The target is the proteolytic subunit of the ATP-dependent Clp protease. Its site is a mostly helical surface where nonpolar side chains lie among serines and charged residues.

Target sequence: MAFDRSSVVSNLVPIVVEQTNRGERSYDIYSRLLKERIIFITGQVYDDMASLICAQILFLESENPHKDIALYINSPGGVVTAGLSIYDTLRYVKCDIATLCMGQACSMGSLLLTAGTKGKRYSLPNARVMIHQPSGGAQGQATDIEIQAREILKMRQRLNEMYVHHTGKSLADIERAMERDNFMSAEEAKTFGLIDHVVTDRPTALALEANKDKL

Starting binder, a 66-residue helical miniprotein: SRERTREFQALVARKGLPRMIVQIAQLTSATRNPELRRRLIRFYRRLAAGVPGGAEALERALRRIS

This is the structural model for those sequences.
């Protein structure tokens, strides 16, 4: 096979076909998304994807640190450290971050969804959100296993504290909610504090937010 | 803005600019609007200049993609 189907889907943004009277049907999707300050987080979160997302965030801040950046999320999660690199970048920049769950925001995808600016975290009505503790494995001598177990427990504690910060739930509530895969509807995620609004017209709501903060 | 530039470059160094170089080149090549592409390139050249070996690596990746 020349190329894997996953490589075509993973970092690609949706292809937009513009209708013209007689013109070209293809469209430069990267130029349009960057002009609109939109970043898609689609598919599994991994290091190269996270680097691309961080590069886009940093560029958009450099263009205008006072306009919102929109993250459109449809992700099952992925590598925790890759997701945390995106998370740290979101927390670093001056721009408000509007997030929208489209389809799913699971695991690290849910962290990135809830990390949006309070009041600007959205989901479509039929999307789902899932939270859970990090998973891992270890093998080797007993000491090697102990080292790995300590590291994943430290990571779990840090992640739990991030969810406490973004949802306002107690640490005990977060620990219970994260113990196993915890799937939520969009409305359940709102009640839990992971998002702020369930919206029925995604382009209008996010486009208005992105354009309102002109400076 | 001198403070902001240093913080920005430090953030990029923490994310591992050499590991981002391919993705930056791909983004730049895929962005067909000429004015926007020039702004992308200018921004990333400034970032790469603040990292040892970064400028050479970026120019090499841009040539490879173009």
């Amino acid at each position: 096979m020349a190329f894997d189907r996953s490589s075509v889907v993973s970092n690609l943004v949706p292809i937009v076909v513009e209708q013209t009277n007689r013109g070209e049907r293809s469209y430069d999707i990267y130029s349009r998304l960057l002009k609109e300050r939109i970043i898609f987080i689609t598919g599994q979160v991994y290091d190269d994807m996270a680097s691309l997302i961080c590069a886009q965030i940093l560029f958009l801040e450099s263009e205008n640190p006072h306009k919102d950046i929109a993250l459109y999320i449809n992700s099952p999660g992925g590598v925790v450290t890759a997701g945390l690199s995106i998370y740290d970048t979101l927390r670093y920049v001056k721009c408000d971050i509007a997030t929208l769950c489209m389809g799913q925001a699971c695991s690290m995808g849910s962290l990135l969804l809830t990390a949006g600016t309070k009041g600007k975290r959205y989901s479509l009505p039929n999307a789902r959100v899932m939270i859970h503790q990090p998973s891992g494995g270890a093998q080797g001598q007993a000491t090697d296993i102990e080292i790995q177990a300590r590291e994943i427990l430290k990571m779990r504690q840090r992640l739990n504290e991030m969810y406490v910060h973004h949802t306002g739930k107690s640490l005990a509530d977060i620990e219970r909610a994260m113990e196993r895969d915890n799937f939520m509807s969009a409305e359940e995620a709102k009640t839990f504090g992971l998002i702020d609004h369930v919206v029925t017209d995604r382009p209008t709501a996010l486009a208005l937010e992105a354009n309102k903060d002109k400076l | 803005s001198r403070e902001r530039t240093r913080e920005f470059q430090a953030l990029v160094a923490r994310k591992g600019l050499p590991r981002m170089i391919v993705q930056i080149a791909q983004l730049t090549s895929a962005t067909r609007n000429p004015e926007l592409r020039r702004r992308l390139i200018r921004f990333y050249r400034r970032l790469a200049a603040g990292v040892p070996g970064g400028a050479e690596a970026l120019e090499r990746a841009l040539r490879r993609i173009s």

The site includes the target's hydrophobic A55, L58 and F59, its acidic D47, E61 and E63, and its tyrosines Y30 and Y92. All structures and binding outcomes here are computed predictions, not measurements.

E7H+Y44D, made on the starting design, is predicted to impair binding. In the start, binder E7 rests against target Y92, while binder Y44 packs against target A55 and hydrogen-bonds to its backbone. The variant cannot be placed reliably, so its contacts are unknown, but aspartate is probably too short and too charged to replace the tyrosine.

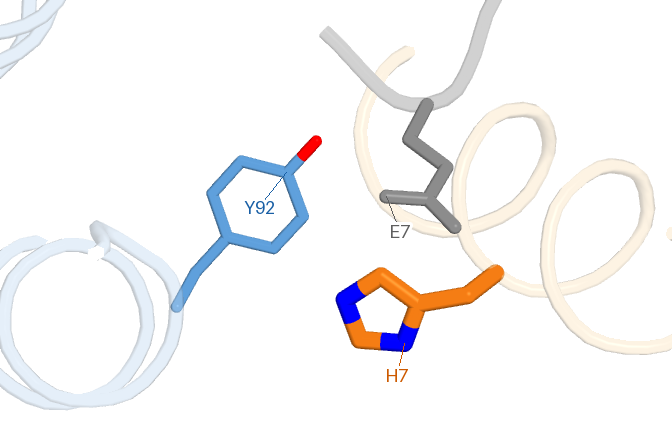
E7H overlaid on the earlier pose near target Y92, with the old side chain gray, the new one orange and target residues blue. Dashes in these pictures mark polar contacts in a single prediction; the discussion ignores those that don't recur across predictions.

For R4D+K15N, the predicted effect is negative. In the first helix, binder R4 originally forms a salt bridge with target E61, and binder K15 touches target S85. No dependable pose emerges, though an aspartate facing E61 would plausibly be repelled.

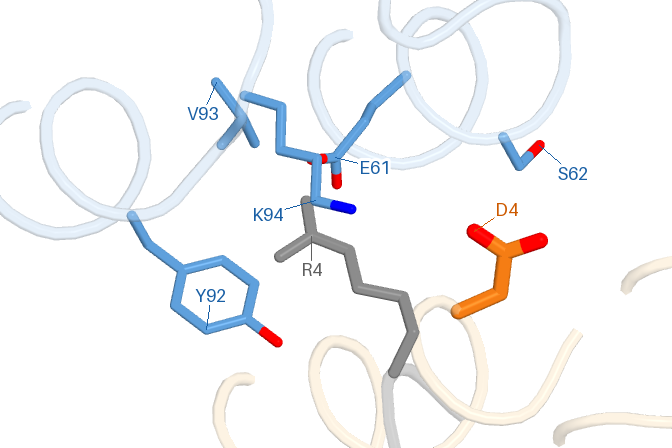
R4D overlaid on the earlier pose, near target E61, Y92 and K94.

Predicted affinity is lower with R4Y+R19E+F43L. The substitutions remove the arginines that pair with target E61 and D47, along with the ring lying against target L58, F59 and S62. The variant's placement is uncertain, and any of these losses could contribute.

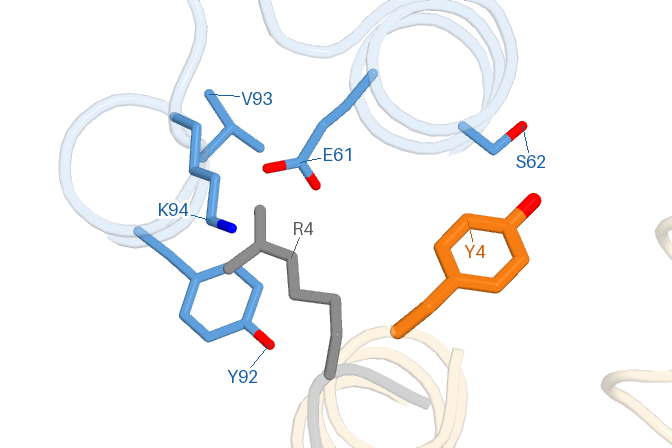
R4Y on the earlier pose, beside target E61, Y92 and K94.

M20V+T31M is predicted to impair binding. Binder M20, in the second helix, starts against target S51 and A55, whereas loop residue T31 only grazes the target around Y30 and L34. Valine may lack methionine's reach, but the modelled complex is too uncertain to confirm this.

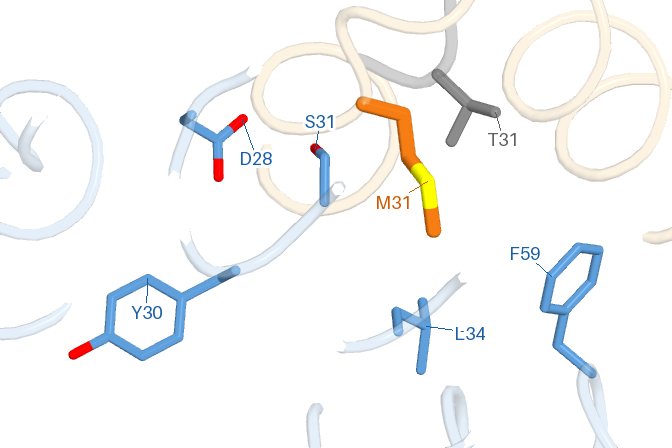
T31M with target D28, Y30, S31, L34 and F59.

K15Q+M20Q+F43L has a negative predicted effect. The original side chains meet target S85, A55 and F59, respectively. There is no trustworthy new pose, but a polar group at binder position 20 and a smaller one at 43 may cover the nonpolar surface less well.

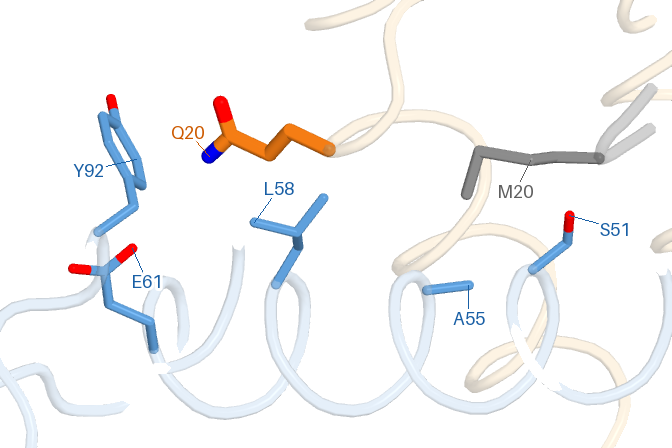
M20Q superimposed on the earlier pose, near target S51, A55 and L58.

With R4L+L27F+R39T, predicted affinity is lower. The binder gives up the arginines that bridge to target E61 and E63, and phenylalanine may crowd the space that binder L27 fills among target Y30, L52 and Q56. The new arrangement is unresolved.

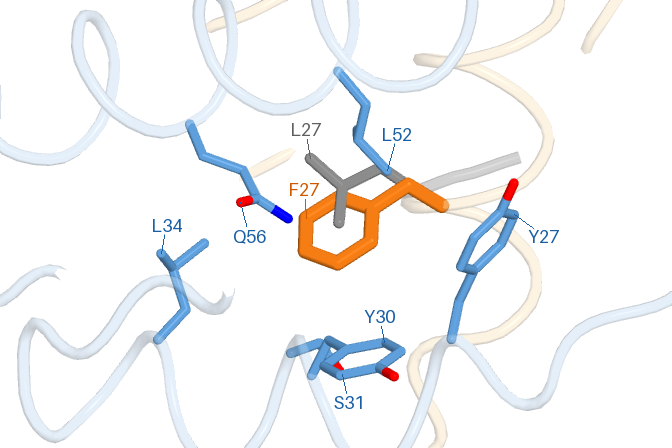
L27F among target Y30, L34, L52 and Q56.

R4Q+R39H+Y44M is predicted to impair binding. The same arginines are replaced, and methionine lacks the hydroxyl that binder Y44 offers the backbone of target A55. Lost polar anchoring is a reasonable inference, although no reliable pose supports it.

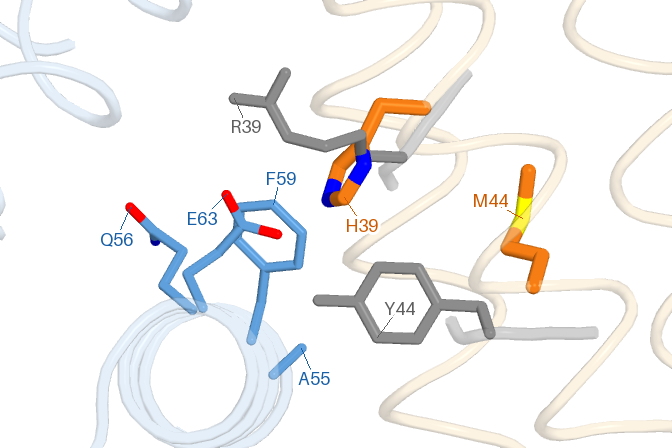
R39H+Y44M on the earlier pose, with target A55, Q56, F59 and E63.

The predicted effect of F8I+N33T+F43H is negative, and the starting design remains the current lead. There, binder F8 and F43 both lean on target L58, and binder N33 makes a backbone hydrogen bond to target S31. The variant has no clear placement, but its smaller or more polar side chains may weaken the packing around L58.

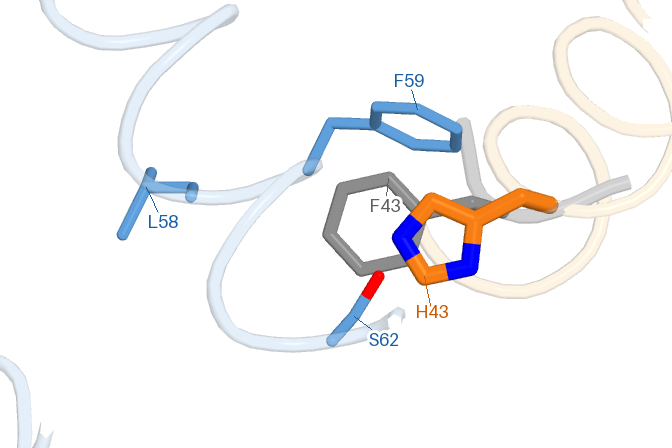
F43H overlaid on the earlier pose, beside target L58, F59 and S62.

With Q23A+A25M, predicted affinity is far higher, and this variant becomes the current lead. In the second helix, binder Q23 lies against target D48 and L52, whereas A23 meets target S51. Binder position 25 has no lasting target contact before or after. Elsewhere, binder E3 gains a salt bridge to target K94, and binder E7 and L27 reach target L58 and A55, respectively. The small alanine may let the helices settle closer, but its effect cannot be separated from that of A25M.

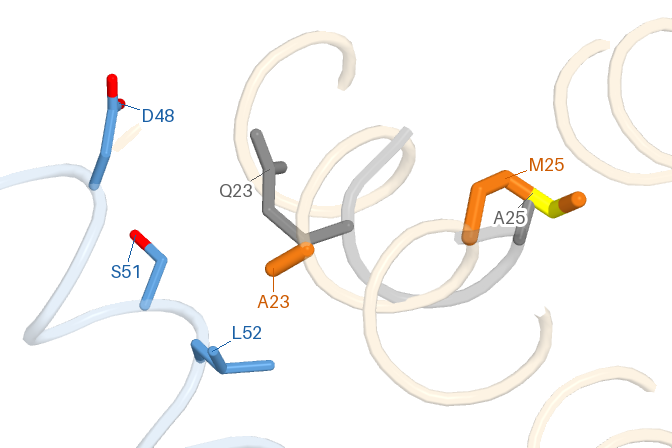
Q23A+A25M with target D48, S51 and L52.

E7R+A30M+N33D is predicted to improve binding, and all three substitutions are carried forward. In the binder's loop, D33 keeps the backbone hydrogen bond to target S31, drops the one to target D28 and adds a salt bridge to target K35. Binder M30 retains alanine's contact with target Y30 and extends to target V13. Binder R7 stays on target Y92 and, in this pose, leaves L58, but the negative charge near target E61 is gone. Better charge matching and longer reach probably outweigh the packing lost here and at binder R19 and T31.

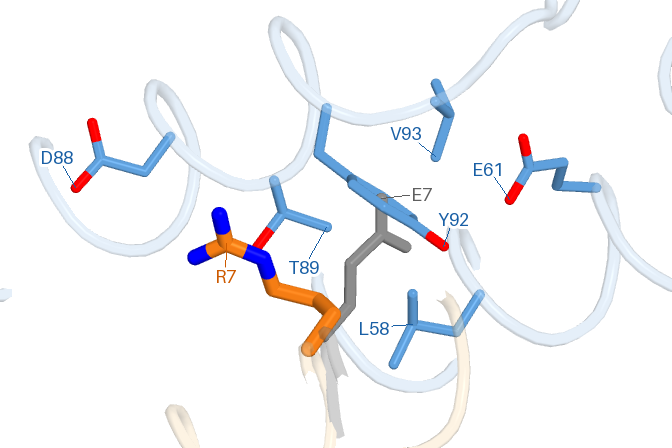
E7R near target L58, E61, D88 and Y92.

M30I+R39E has a strongly negative predicted effect. Binder I30 stays on target Y30 while exchanging target V13 for V9 and Y27. Binder E39 still touches target F59, but the salt bridge to target E63 gives way to neighbouring negative charges. That repulsion is the likelier cause, though it is not tested alone.

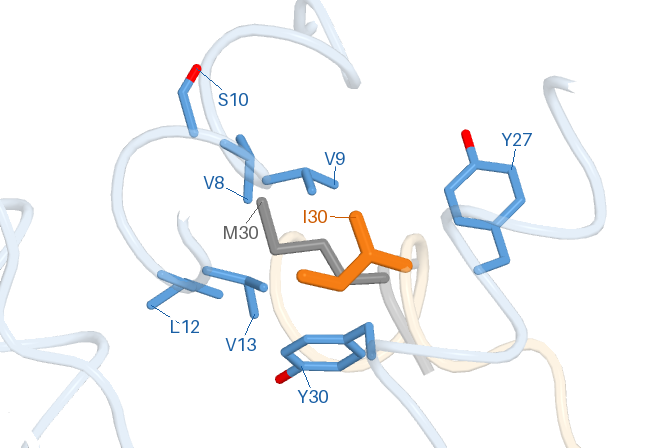
M30I among target V9, V13, Y27 and Y30.

Predicted affinity is lower for R4N+F8M. In the current lead, binder R4 pairs with target E61 and contacts S62 and Y92, while binder F8 rests on target L58. Neither replacement holds a steady contact, which suggests that this end of the first helix loses its grip.

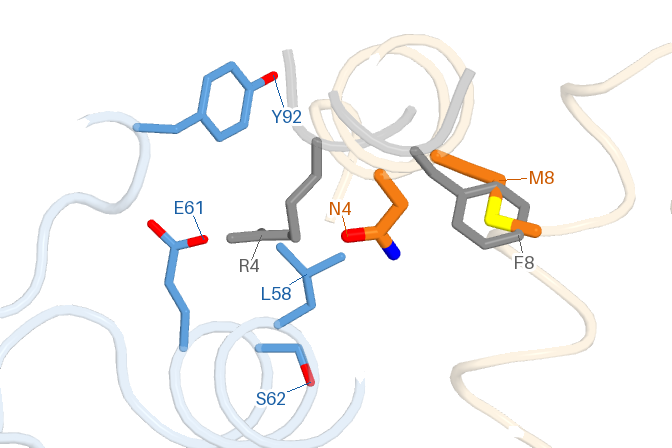
R4N+F8M with target L58, E61, S62 and Y92.

R4K+R14K is predicted to impair binding. Binder K14 preserves the salt bridge to target D88. Binder K4 lies against target E61 and S62 without forming arginine's bridge, and binder F8 slips off target L58. Positive charge alone seems insufficient at position 4, where hydrogen-bond geometry may matter more.

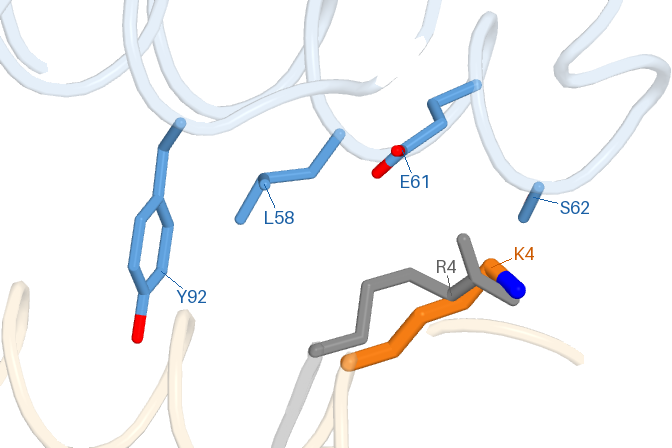
R4K beside target L58, E61, S62 and Y92.

For K15F+L40I, the predicted effect is positive, making it the current lead. Binder K15 touches target S51 and hydrogen-bonds to S85, whereas F15 spreads across target D47, A50, S51 and S85. The neighbouring binder R14 switches its salt bridge from target D88 to D47 and hydrogen-bonds to target T81, while binder L27 loses target L52. Binder I40 touches target F59 just as leucine does. The broader packing of the ring and the repositioned arginine therefore look like the main gains, although L40I may contribute.

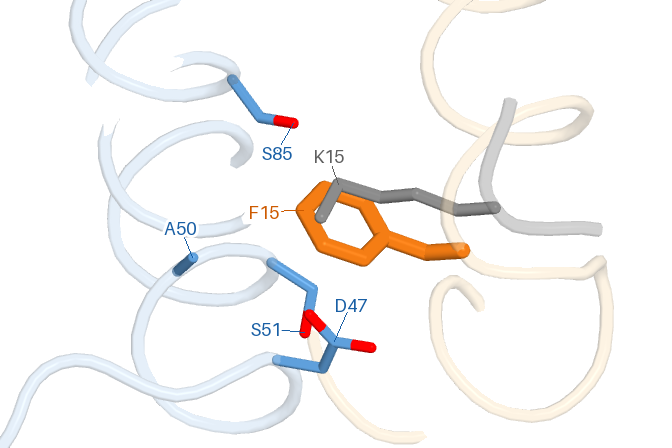
K15F with target D47, A50, S51 and S85.

R14M+F15D gives lower predicted affinity. Binder M14 loses the links to target D47 and T81 and only brushes S85. Binder D15 trades the ring's broad packing for a hydrogen bond to target S51, probably poor compensation for placing a carboxylate near an acidic part of the target.

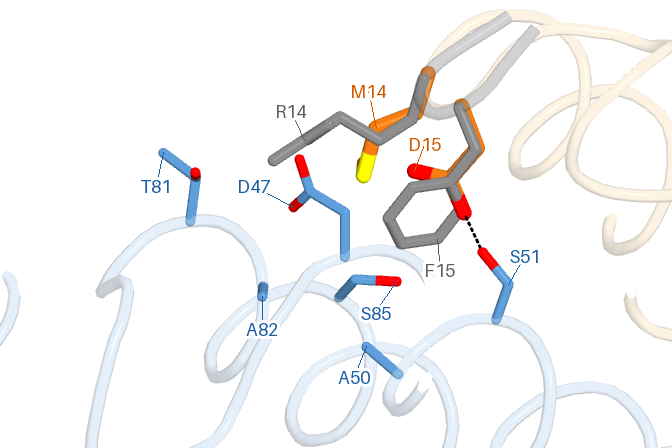
R14M+F15D near target D47, S51, T81 and S85.

R7V+F15Y is predicted to impair binding. Binder V7 touches target L58 and Y92, as R7 does in the current lead, so those contacts explain little. Binder Y15 gains a hydrogen bond to target S85 but loses A50, and binder R14 no longer bridges to target D47. Accommodating the hydroxyl may shift both the ring and its neighbour.

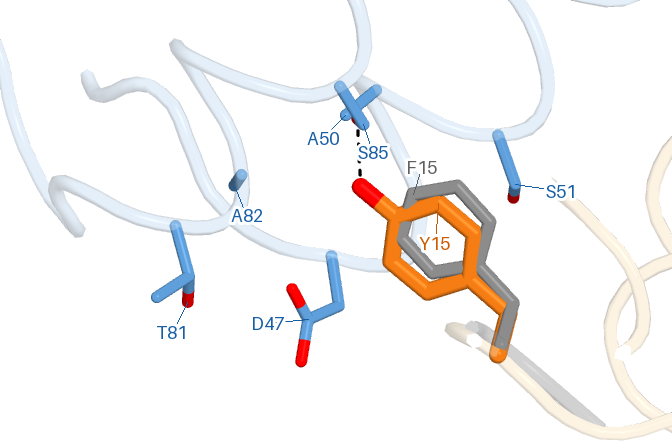
F15Y among target D47, A50, S51 and S85.

With R4H+T31E, predicted affinity is essentially unchanged, and the current lead stays. Binder H4 replaces the salt bridge to target E61 with a hydrogen bond and still touches S62. Binder E31 hydrogen-bonds to target S31, which threonine only skims. Binder M30 gains target L52, but binder F8 and L36 lose packing on target L58 and L34, and binder D33 loses its backbone bond to target S31. The gains and losses may cancel.

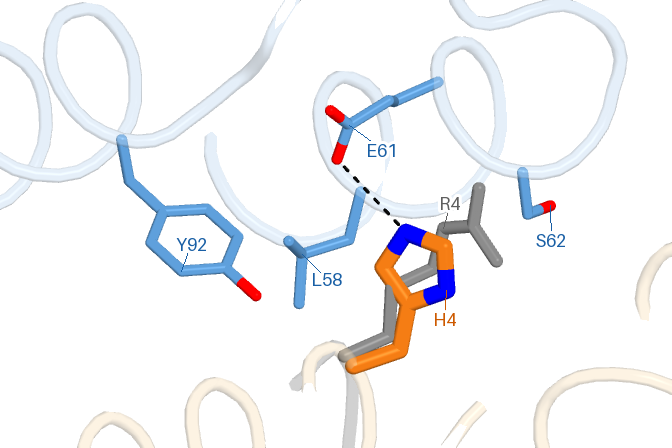
R4H beside target L58, E61, S62 and Y92.

The best design overall carries E7R+K15F+Q23A+A25M+A30M+N33D+L40I. Its predicted affinity is far higher than that of the start, and its interface is modelled with confidence.

Final sequence: SRERTRRFQALVARFGLPRMIVAIMQLTSMTRDPELRRRIIRFYRRLAAGVPGGAEALERALRRIS

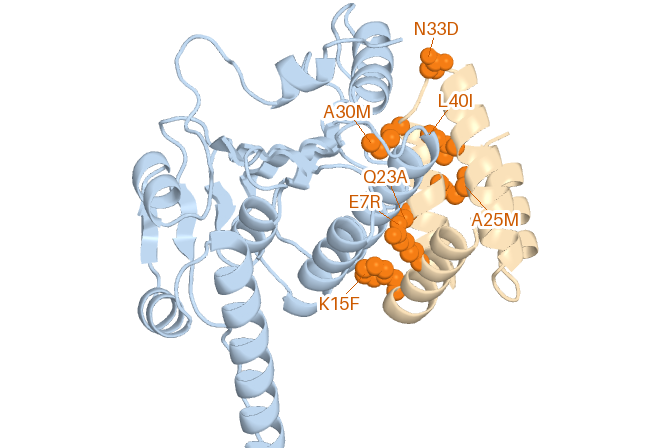
The whole final complex, with the target pale blue, the binder pale orange and side chains that differ from the start as orange spheres.

Against this target, the predictions favor a hydrophobic centre bordered by matched charges. Binder F8, L11, L27, L36, I40 and F43 cover the surface around target A55, L58 and F59, and binder Y44 adds a hydrogen bond to the target backbone. The preferred binder also has a small residue at 23, phenylalanine at 15 and methionine at 30, each introduced alongside other substitutions. Around the edge, binder arginines at 14 and 19 pair with target D47, and the one at 39 pairs with target E63. Binder E3 and D33 meet target K94 and K35. Binder position 4 appears to need a side chain that bonds to target E61, either arginine or possibly histidine.

With the caveat that no substitution is tested alone, the predictions disfavor acidic residues facing the target's acids, polar side chains at binder position 15, and smaller or more polar replacements for binder F8, M20, F43 and Y44.